The target is a polymerase beta nucleotidyltransferase domain-containing protein from Candidatus Collierbacteria: MRTHKAPNPQLMAYFEKEILPLVPYELKTFDDRLNLAGLPQRKYFLFGSFAEGKPSLRSDVDVAVVFDDLEIVLSSAFYGLLGEKGMLTRIKGARVEMTLFDEDDIEIMRHENPGIREIKAERENISPERLG

The starting binder is a nanobody, numbered sequentially along its chain rather than by an antibody scheme: QVQLVESGGGLVQAGGSLRLSCAASGFSFRPQAMAWYRQAPGKEREWVAAILPATGSTRYADSVKGRFTISRDNAKNTVYLQMNSLKPEDTAVYYCNVLTIDPGALFLHYWGQGTQVTVSA

The two are predicted to dock like this:
Amino acid sequence: MRTHKAPNPQLMAYFEKEILPLVPYELKTFDDRLNLAGLPQRKYFLFGSFAEGKPSLRSDVDVAVVFDDLEIVLSSAFYGLLGEKGMLTRIKGARVEMTLFDEDDIEIMRHENPGIREIKAERENISPERLG
Amino acid sequence: QVQLVESGGGLVQAGGSLRLSCAASGFSFRPQAMAWYRQAPGKEREWVAAILPATGSTRYADSVKGRFTISRDNAKNTVYLQMNSLKPEDTAVYYCNVLTIDPGALFLHYWGQGTQVTVSA
Repeated sequence: MRTHKAPNPQLMAYFEKEILPLVPYELKTFDDRLNLAGLPQRKYFLFGSFAEGKPSLRSDVDVAVVFDDLEIVLSSAFYGLLGEKGMLTRIKGARVEMTLFDEDDIEIMRHENPGIREIKAERENISPERLG
Repeated sequence: QVQLVESGGGLVQAGGSLRLSCAASGFSFRPQAMAWYRQAPGKEREWVAAILPATGSTRYADSVKGRFTISRDNAKNTVYLQMNSLKPEDTAVYYCNVLTIDPGALFLHYWGQGTQVTVSA
């Protein structure tokens, strides 16, 4: 049995106006680092409660990362610091959580999550005032 | 502290089976993939199988497809590797691995101590 969360229109309006336009900018920074590391092409999708229009005060901004060739990512010899750094990027206080998906998972998710939509990792017409 | 504890390795004849377990705990982050790697003497460590916790999706290296099955306990961060139709070339130390994404460090791998699998002819 699923629990149904009440909509929060004010939170959705704030997200769409203040947070969502900055998500491509933050993704571009992350995407550039993946390019420098030689990882395969990928796409990003907004999903989760914000994509479905049903956020709560505890909702993360959920971003799916989908690689063209996940096996290369899994076979990668990238070794980072063993870390306490579990926190992903924050945008105006909202936590952005990135989740790794198989390309086949995205097709299944589109069926079950009609609000899911692609986000391009780009720096578009974002003024310095919004960044800061 | 992050802890990855492998078990289930041993000596087995070719054609036999083994089941490896990895108990994973102590995360302050969400695992993006849980995986098995192996390293034979004198060779580089290689990826064997992975499961993506978000959906349960699985992937396998070509050398083990159809013979090995990775699975996860839904209630715990415990992963298994069922190894069937074992061959001498599967002889290696098998390592449990957890992968996460950290924008500052890209991908972070956490490793267990390893468990030895030896397949005799």

The site centers on a target strand, V96 to F101, with neighboring helices and loops. The binder's CDR1 lies against the strand, CDR2 meets the acidic loop that follows it, the framework rests on the helix bearing L74, and CDR3 reaches hydrophobic residues including F30. All structures and binding outcomes here come from computation, not measurement.

## Round 1: positions 52 and 107

What does L52V+F107T do to the starting design?

The modelled interface deteriorates sharply, and the binder cannot be placed reliably. In the starting design, CDR2's L52 nestles against target L70, L100, F101 and D102, while CDR3's F107 meets target L39, F67 and V73. Both replacements are smaller and threonine is polar, so either could leave a hydrophobic patch poorly filled.

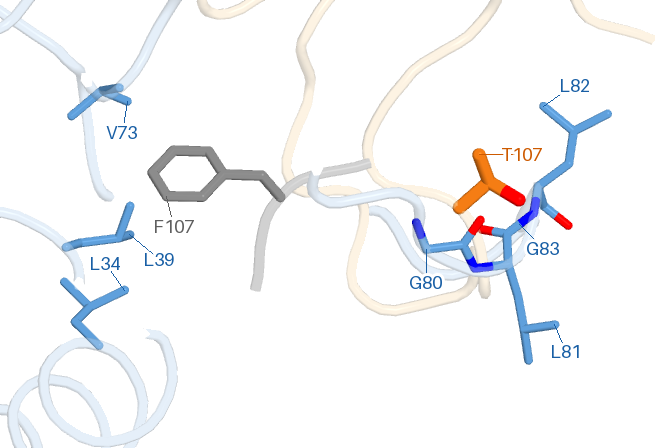
F107T, laid onto the earlier pose near target L34, L39 and V73, with the old side chain gray, the new one orange and target residues blue. Only one of the repeated predictions is pictured each time, with dashes for its possible hydrogen bonds; the text goes by what most predictions agree on, which may be fewer bonds.

## Round 2: positions 30 and 57

How does R30G+S57F fare?

Predicted binding is greatly reduced, with no dependable pose. Binder R30 in CDR1 normally forms a salt bridge with target E97 and a hydrogen bond with T99, while binder S57 in CDR2 hydrogen-bonds to target D102. Neither glycine nor phenylalanine can supply those side-chain bonds, though their shares of the loss are unknown.

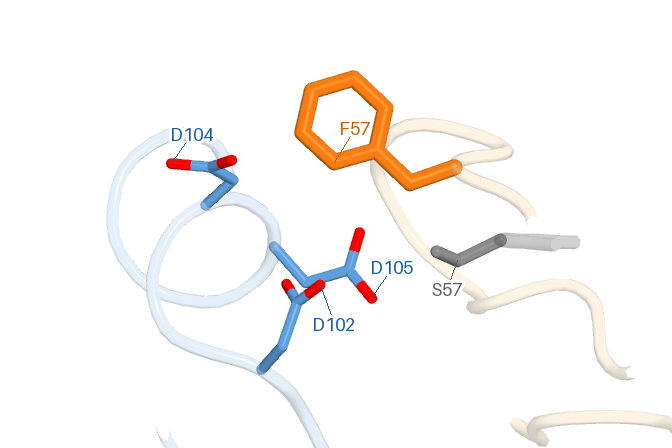
S57F beside target D102, D104 and D105.

## Round 3: positions 57 and 104

What comes of S57G+G104E?

The pair is computed to be unfavorable. Binder position 57 loses its hydrogen bond to target D102, and binder L52 slips from target F101 and D102, although binder R59 gains a salt bridge to target D105. In CDR3, glycine's faint contact with target R33 gives way to a glutamate that merely grazes K85, M87 and T89, probably too little compensation.

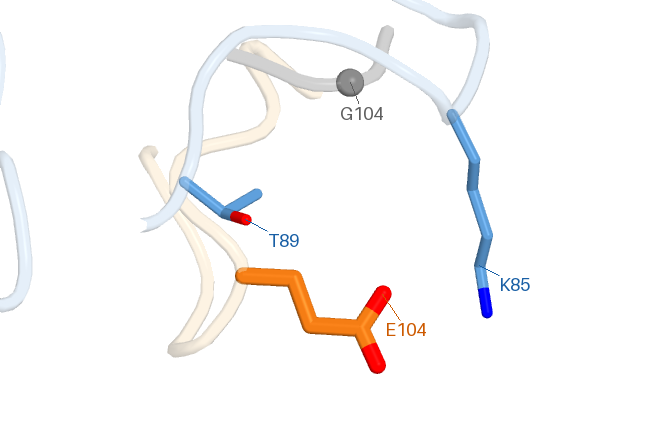
G104E near target K85 and T89, with the old binder laid onto the new pose.

## Round 4: positions 52 and 104

What happens with L52Y+G104V?

It is predicted to destabilize the complex severely, leaving the pose uncertain. Tyrosine may fit badly where the binder's leucine sits between target L70 and F101. Valine could also restrict CDR3 near target R33, since it allows fewer backbone shapes than glycine.

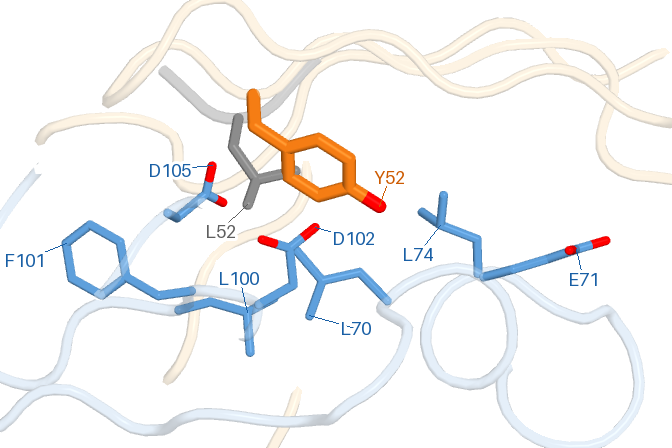
L52Y among target L70, L74, L100 and F101.

## Round 5: positions 52 and 59

How does the interface respond to L52M+R59D?

The modelled interface deteriorates badly, and no trustworthy arrangement emerges. Methionine preserves the hydrophobic character of binder L52 but changes its shape. The more drastic change is in binder R59, which forms salt bridges with target E71 and D102: aspartate would bring negative charge to an already acidic surface.

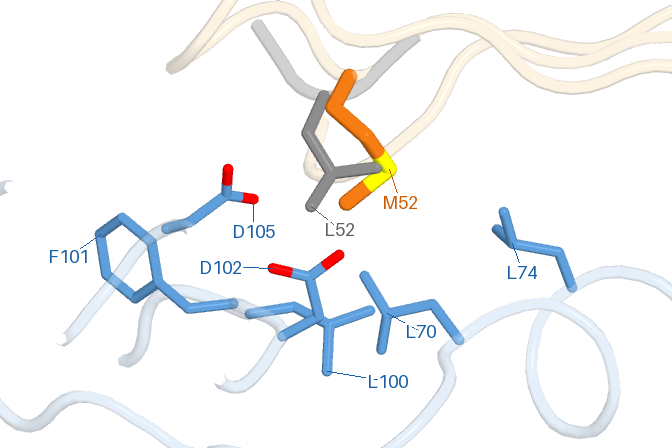
L52M near target L70, L100 and F101.

## Round 6: positions 57 and 108

What is the effect of S57R+L108F?

Predicted binding is essentially unchanged. The binder's new R57 trades serine's hydrogen bond to target D102 for side-chain contact there and a salt bridge with D105. In CDR3, F108 leans on target L82, where leucine only brushed K85. These plausible contacts bring no net gain, so the starting design stays.

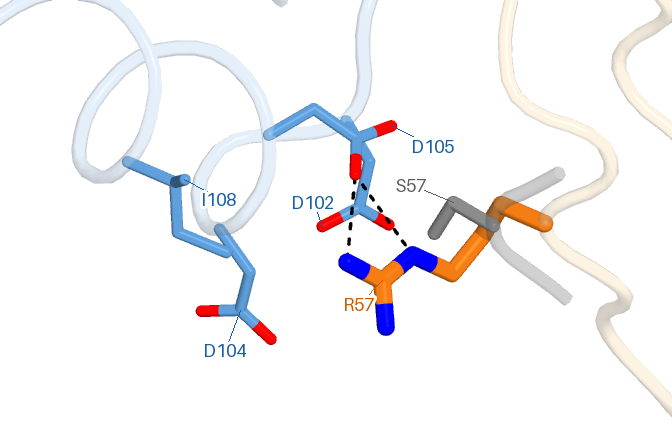
S57R beside target D102, D105 and I108.

## Round 7: positions 103 and 108

Where does P103L+L108T lead?

The modelled interface improves, and both replacements are carried forward. At binder position 103 in CDR3, proline rests on target L88, whereas leucine reaches the hydrophobic group of F30, V96 and M98. Binder T108 only skims target G83, and binder R59 adds salt bridges to target E103 and D104. Better burial of the leucine is a likely explanation, though the replacements are not separated.

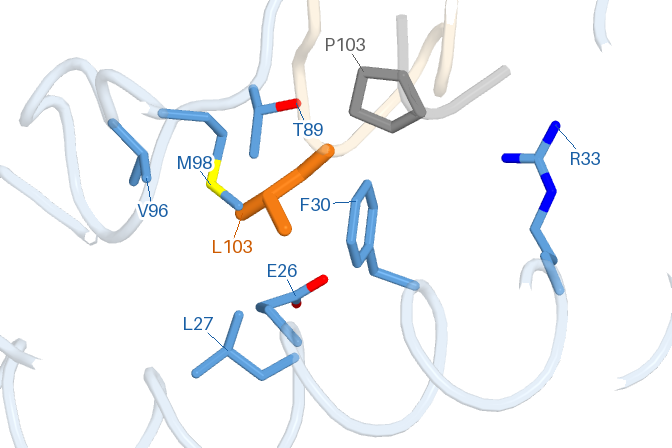
P103L among target F30, T89, V96 and M98.

## Round 8: positions 99 and 102

What does L99F+D102G do to the best design so far?

Predicted binding is reduced. In CDR3, F99 makes fuller contact than leucine, meeting target L74 and L100, while binder position 102 stays in light contact around target F30 and M98. Elsewhere, binder R59 loses its salt bridge to target E103 and binder L106 loses contact with F30. A bulkier ring or a looser backbone may disturb the fit.

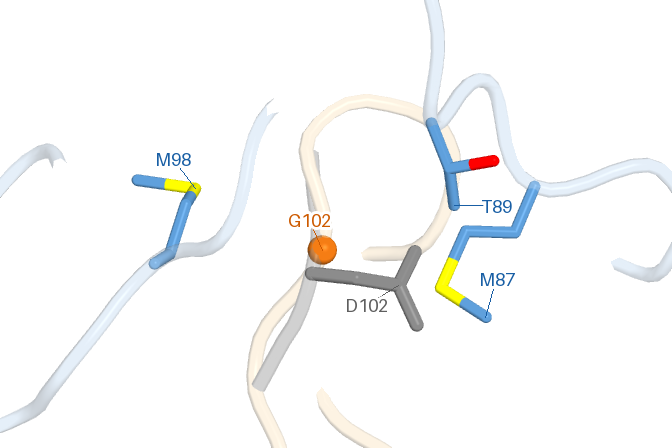
Binder D102G near target M87, T89 and M98.

## Round 9: positions 30 and 108

How does R30M+T108Y turn out?

This combination is computed to be unfavorable. Methionine at binder position 30 only grazes target E97, giving up arginine's salt bridge there and its hydrogen bond to T99. Binder Y108 extends threonine's light touch on target G83 to E84 and K85. As in round 2, the lost arginine is a reasonable suspect.

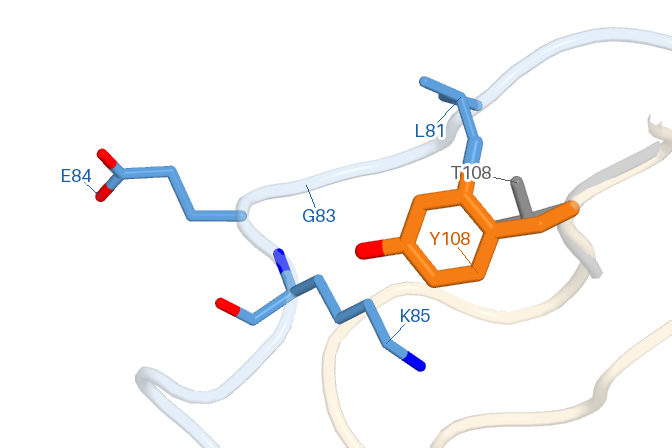
T108Y beside target G83, E84 and K85.

## Round 10: positions 58 and 109

What changes with T58K+H109I?

The modelled interface holds roughly level, and neither replacement is kept. Binder position 58 in CDR2 has no lasting target contact as either residue. In CDR3, isoleucine gives up histidine's slight contact with target F78 and Y79. Both positions seem peripheral.

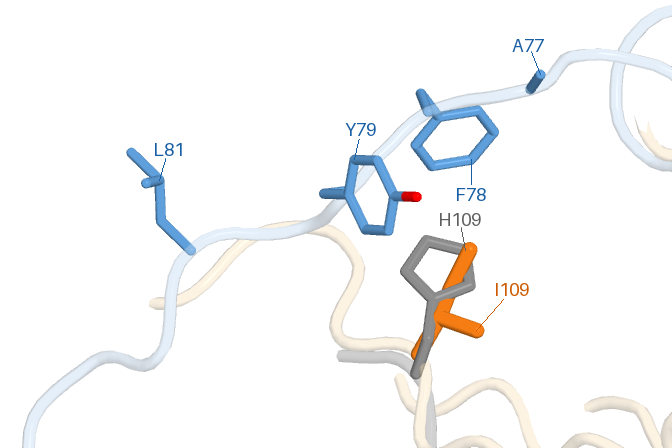
H109I near target F78 and Y79.

## Round 11: position 106

What does L106G do on its own?

It is predicted to stabilize the complex and joins the best design so far. The binder's leucine lies against target F30 and R33, which glycine only brushes, and binder F107 loses contact with V73. However, binder D102 now hydrogen-bonds to the side chain and backbone of target T89, and binder L103 reaches L27. Removing the side chain apparently lets CDR3 settle more closely.

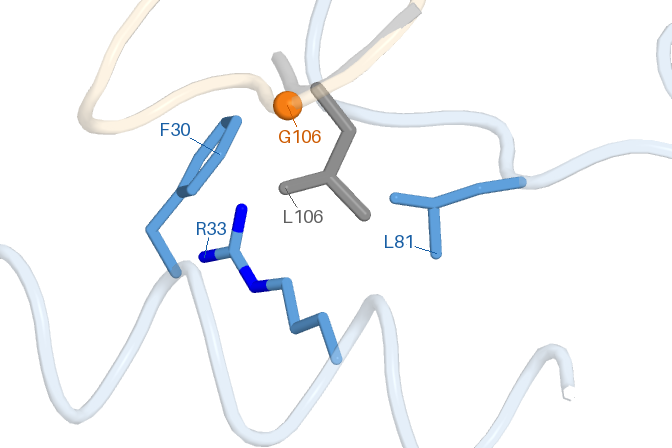
L106G beside target F30, R33 and L81.

## Round 12: positions 52 and 59

What follows from L52F+R59Y?

Predicted binding is much reduced. Binder F52 retains target L70 and L100 but loses F101 and D102. Binder Y59 still meets target L70 and L74 and hydrogen-bonds to D102, yet a neutral ring cannot reproduce arginine's salt bridges with E71, D102, E103 and D104. Both shape and charge probably suffer.

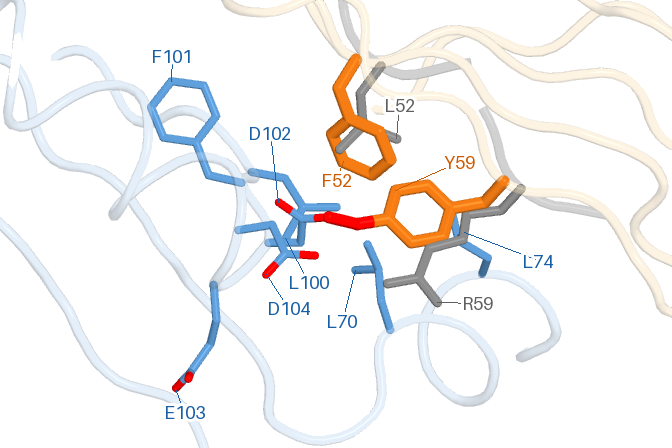
R59Y and L52F near target L70, L100 and D102 to D104.

## Round 13: position 110

How does Y110N compare?

Predicted binding is about the same, and the tyrosine stays. This binder residue at the end of CDR3 just reaches target K85, while asparagine makes no persistent contact. The ring appears to contribute little.

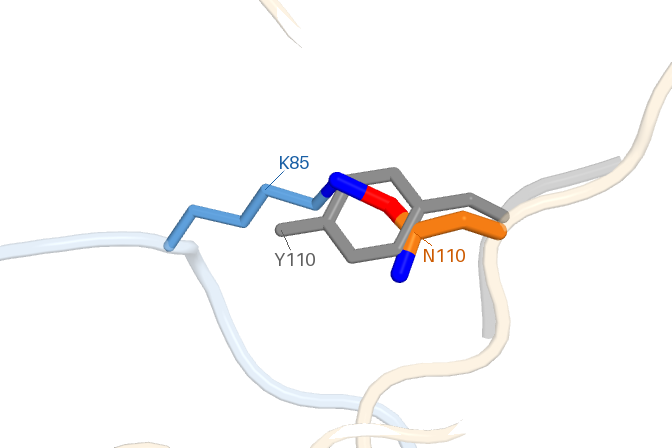
Y110N near target K85.

## Round 14: positions 103 and 105

What is the result of L103W+A105L?

The pair is computed to be strongly unfavorable. Binder W103 keeps target F30, T89, V96 and M98 but loses leucine's contacts with E26 and L27. Binder L105 forfeits alanine's backbone hydrogen bond to target G83 for glancing contacts. Binder R59 also loses its salt bridges to target E103 and D104, suggesting that added bulk in CDR3 shifts the whole binder.

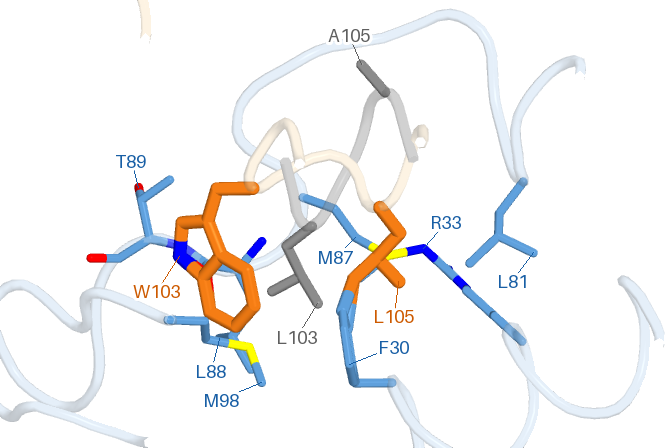
L103W and A105L near target F30, R33, M87 and M98, with the old binder laid onto the new pose.

## Round 15: positions 29 and 104

How does F29Y+G104R play out?

Predicted binding is improved, and both replacements are retained. In CDR1, Y29 keeps phenylalanine's contact with target L88, adds G86 and M87, and hydrogen-bonds to the M87 backbone. Binder R104 preserves glycine's backbone hydrogen bonds to target R33 and T89, adding a salt bridge with E26 and a hydrogen bond to the R90 backbone. Each extends existing contacts, so either or both may help.

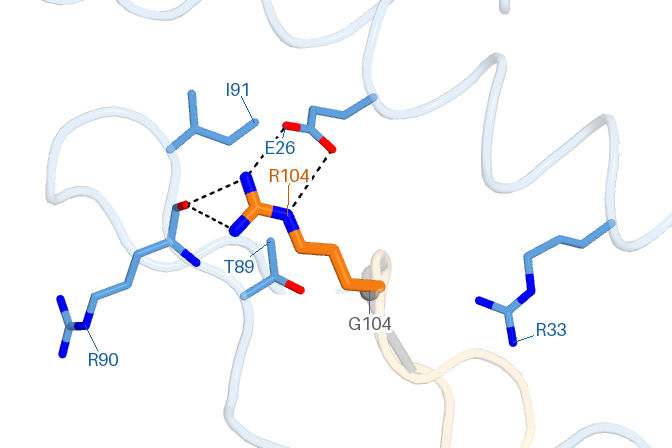
G104R among target E26, R33, T89 and R90.

## Round 16: positions 103 and 104

What happens when L103P+R104G restores the starting residues here?

The modelled interface deteriorates. Binder P103 still meets target V96 and M98 but loses E26, L27 and F30, and glycine gives up arginine's salt bridge with target E26. The pair forms backbone hydrogen bonds with target M87 and G86, while binder Y29 loses its own bond to M87. This supports leucine and arginine together, without separating them.

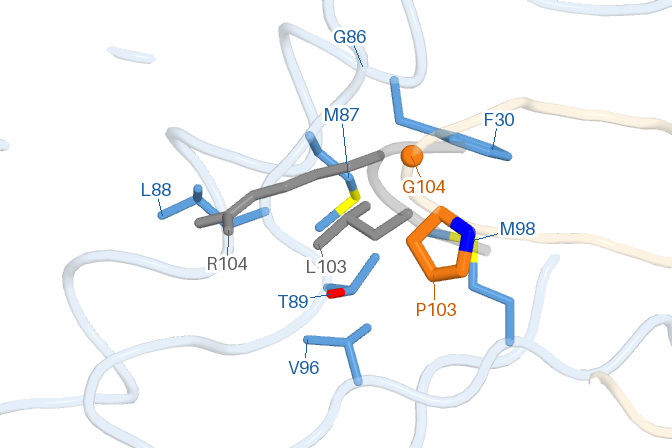
L103P and R104G near target F30, G86, M87 and T89.

## Round 17: positions 52 and 57

What does L52D+S57P bring?

It is predicted to destabilize the complex greatly, with no credible pose. Aspartate at binder position 52 would put a charge against hydrophobic target L70, L100 and F101, close to acidic D102. Proline lacks the hydroxyl of binder S57, which hydrogen-bonds to target D102, and may also distort CDR2.

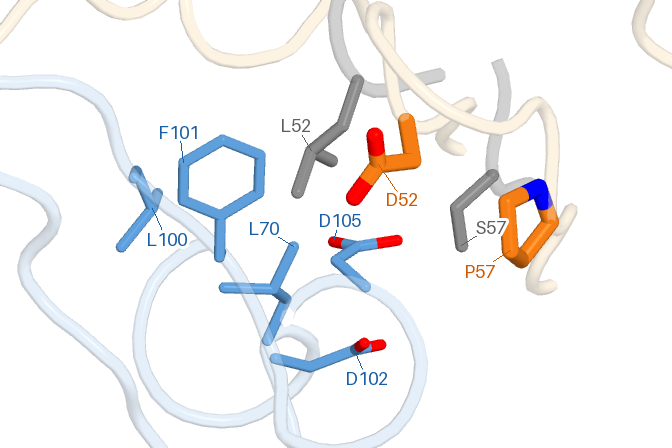
L52D and S57P near target L70, F101, D102 and D105.

## Round 18: position 28

What difference does S28N make?

Predicted binding is effectively unchanged, so serine remains. At this CDR1 position, serine brushes target L88 and asparagine brushes G86. Exchanging small polar residues at the rim seems to matter little.

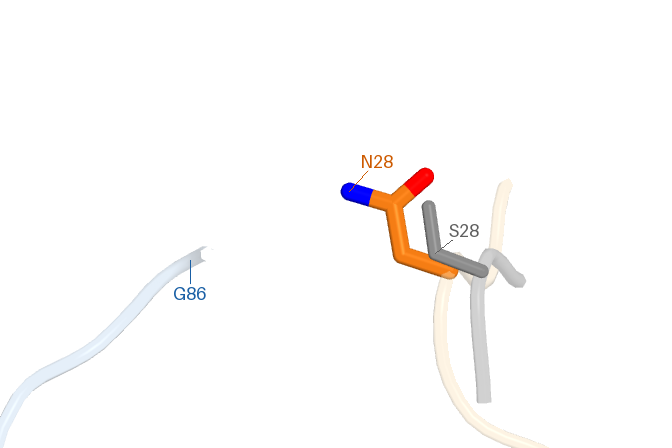
S28N beside target G86.

## The resulting design

The best design overall carries F29Y+P103L+G104R+L106G+L108T. Its modelled interface is confidently placed, and its predicted binding is greatly improved over the start.

Its sequence is: QVQLVESGGGLVQAGGSLRLSCAASGFSYRPQAMAWYRQAPGKEREWVAAILPATGSTRYADSVKGRFTISRDNAKNTVYLQMNSLKPEDTAVYYCNVLTIDLRAGFTHYWGQGTQVTVSA

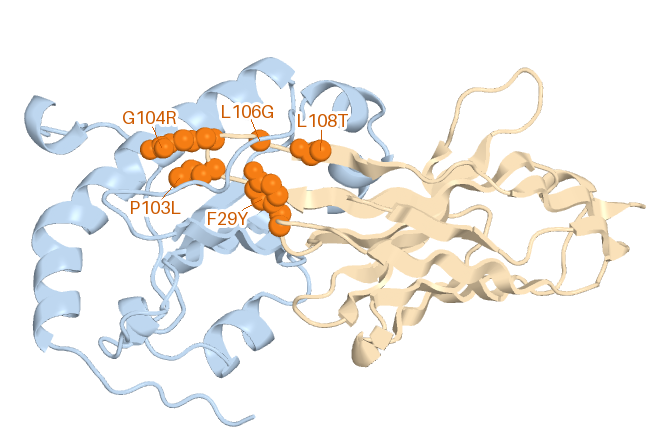
The whole final complex, with the target pale blue, the binder pale orange and side chains that differ from the start as orange spheres.

What does this target want from a binder?

The predictions favor hydrophobic side chains of fitting size: binder L52 against target L70, L100 and F101, binder L103 against L27, F30, V96 and M98, and binder F107 against F30, L34 and F67. They favor arginine at binder positions 30, 59 and 104, facing target E97, the acidic D102 to D104 stretch and E26, respectively. Glycine at binder position 106 is the only gain traced to a single replacement.

Hydrogen bonds complete the modelled interface, from binder Y29, Q32 and Y37 to the target backbone and from binder T55, S57 and D102 to target D105, D102 and T89, respectively. Binder W47 covers the helix around target L74.

The predictions argue against replacing binder L52, removing the positive charge at 30 or 59, or enlarging 103 and 105 together, although all these lessons come from paired replacements. Binder positions 28, 58, 109 and 110 appear tolerant of the replacements tried, with little to gain.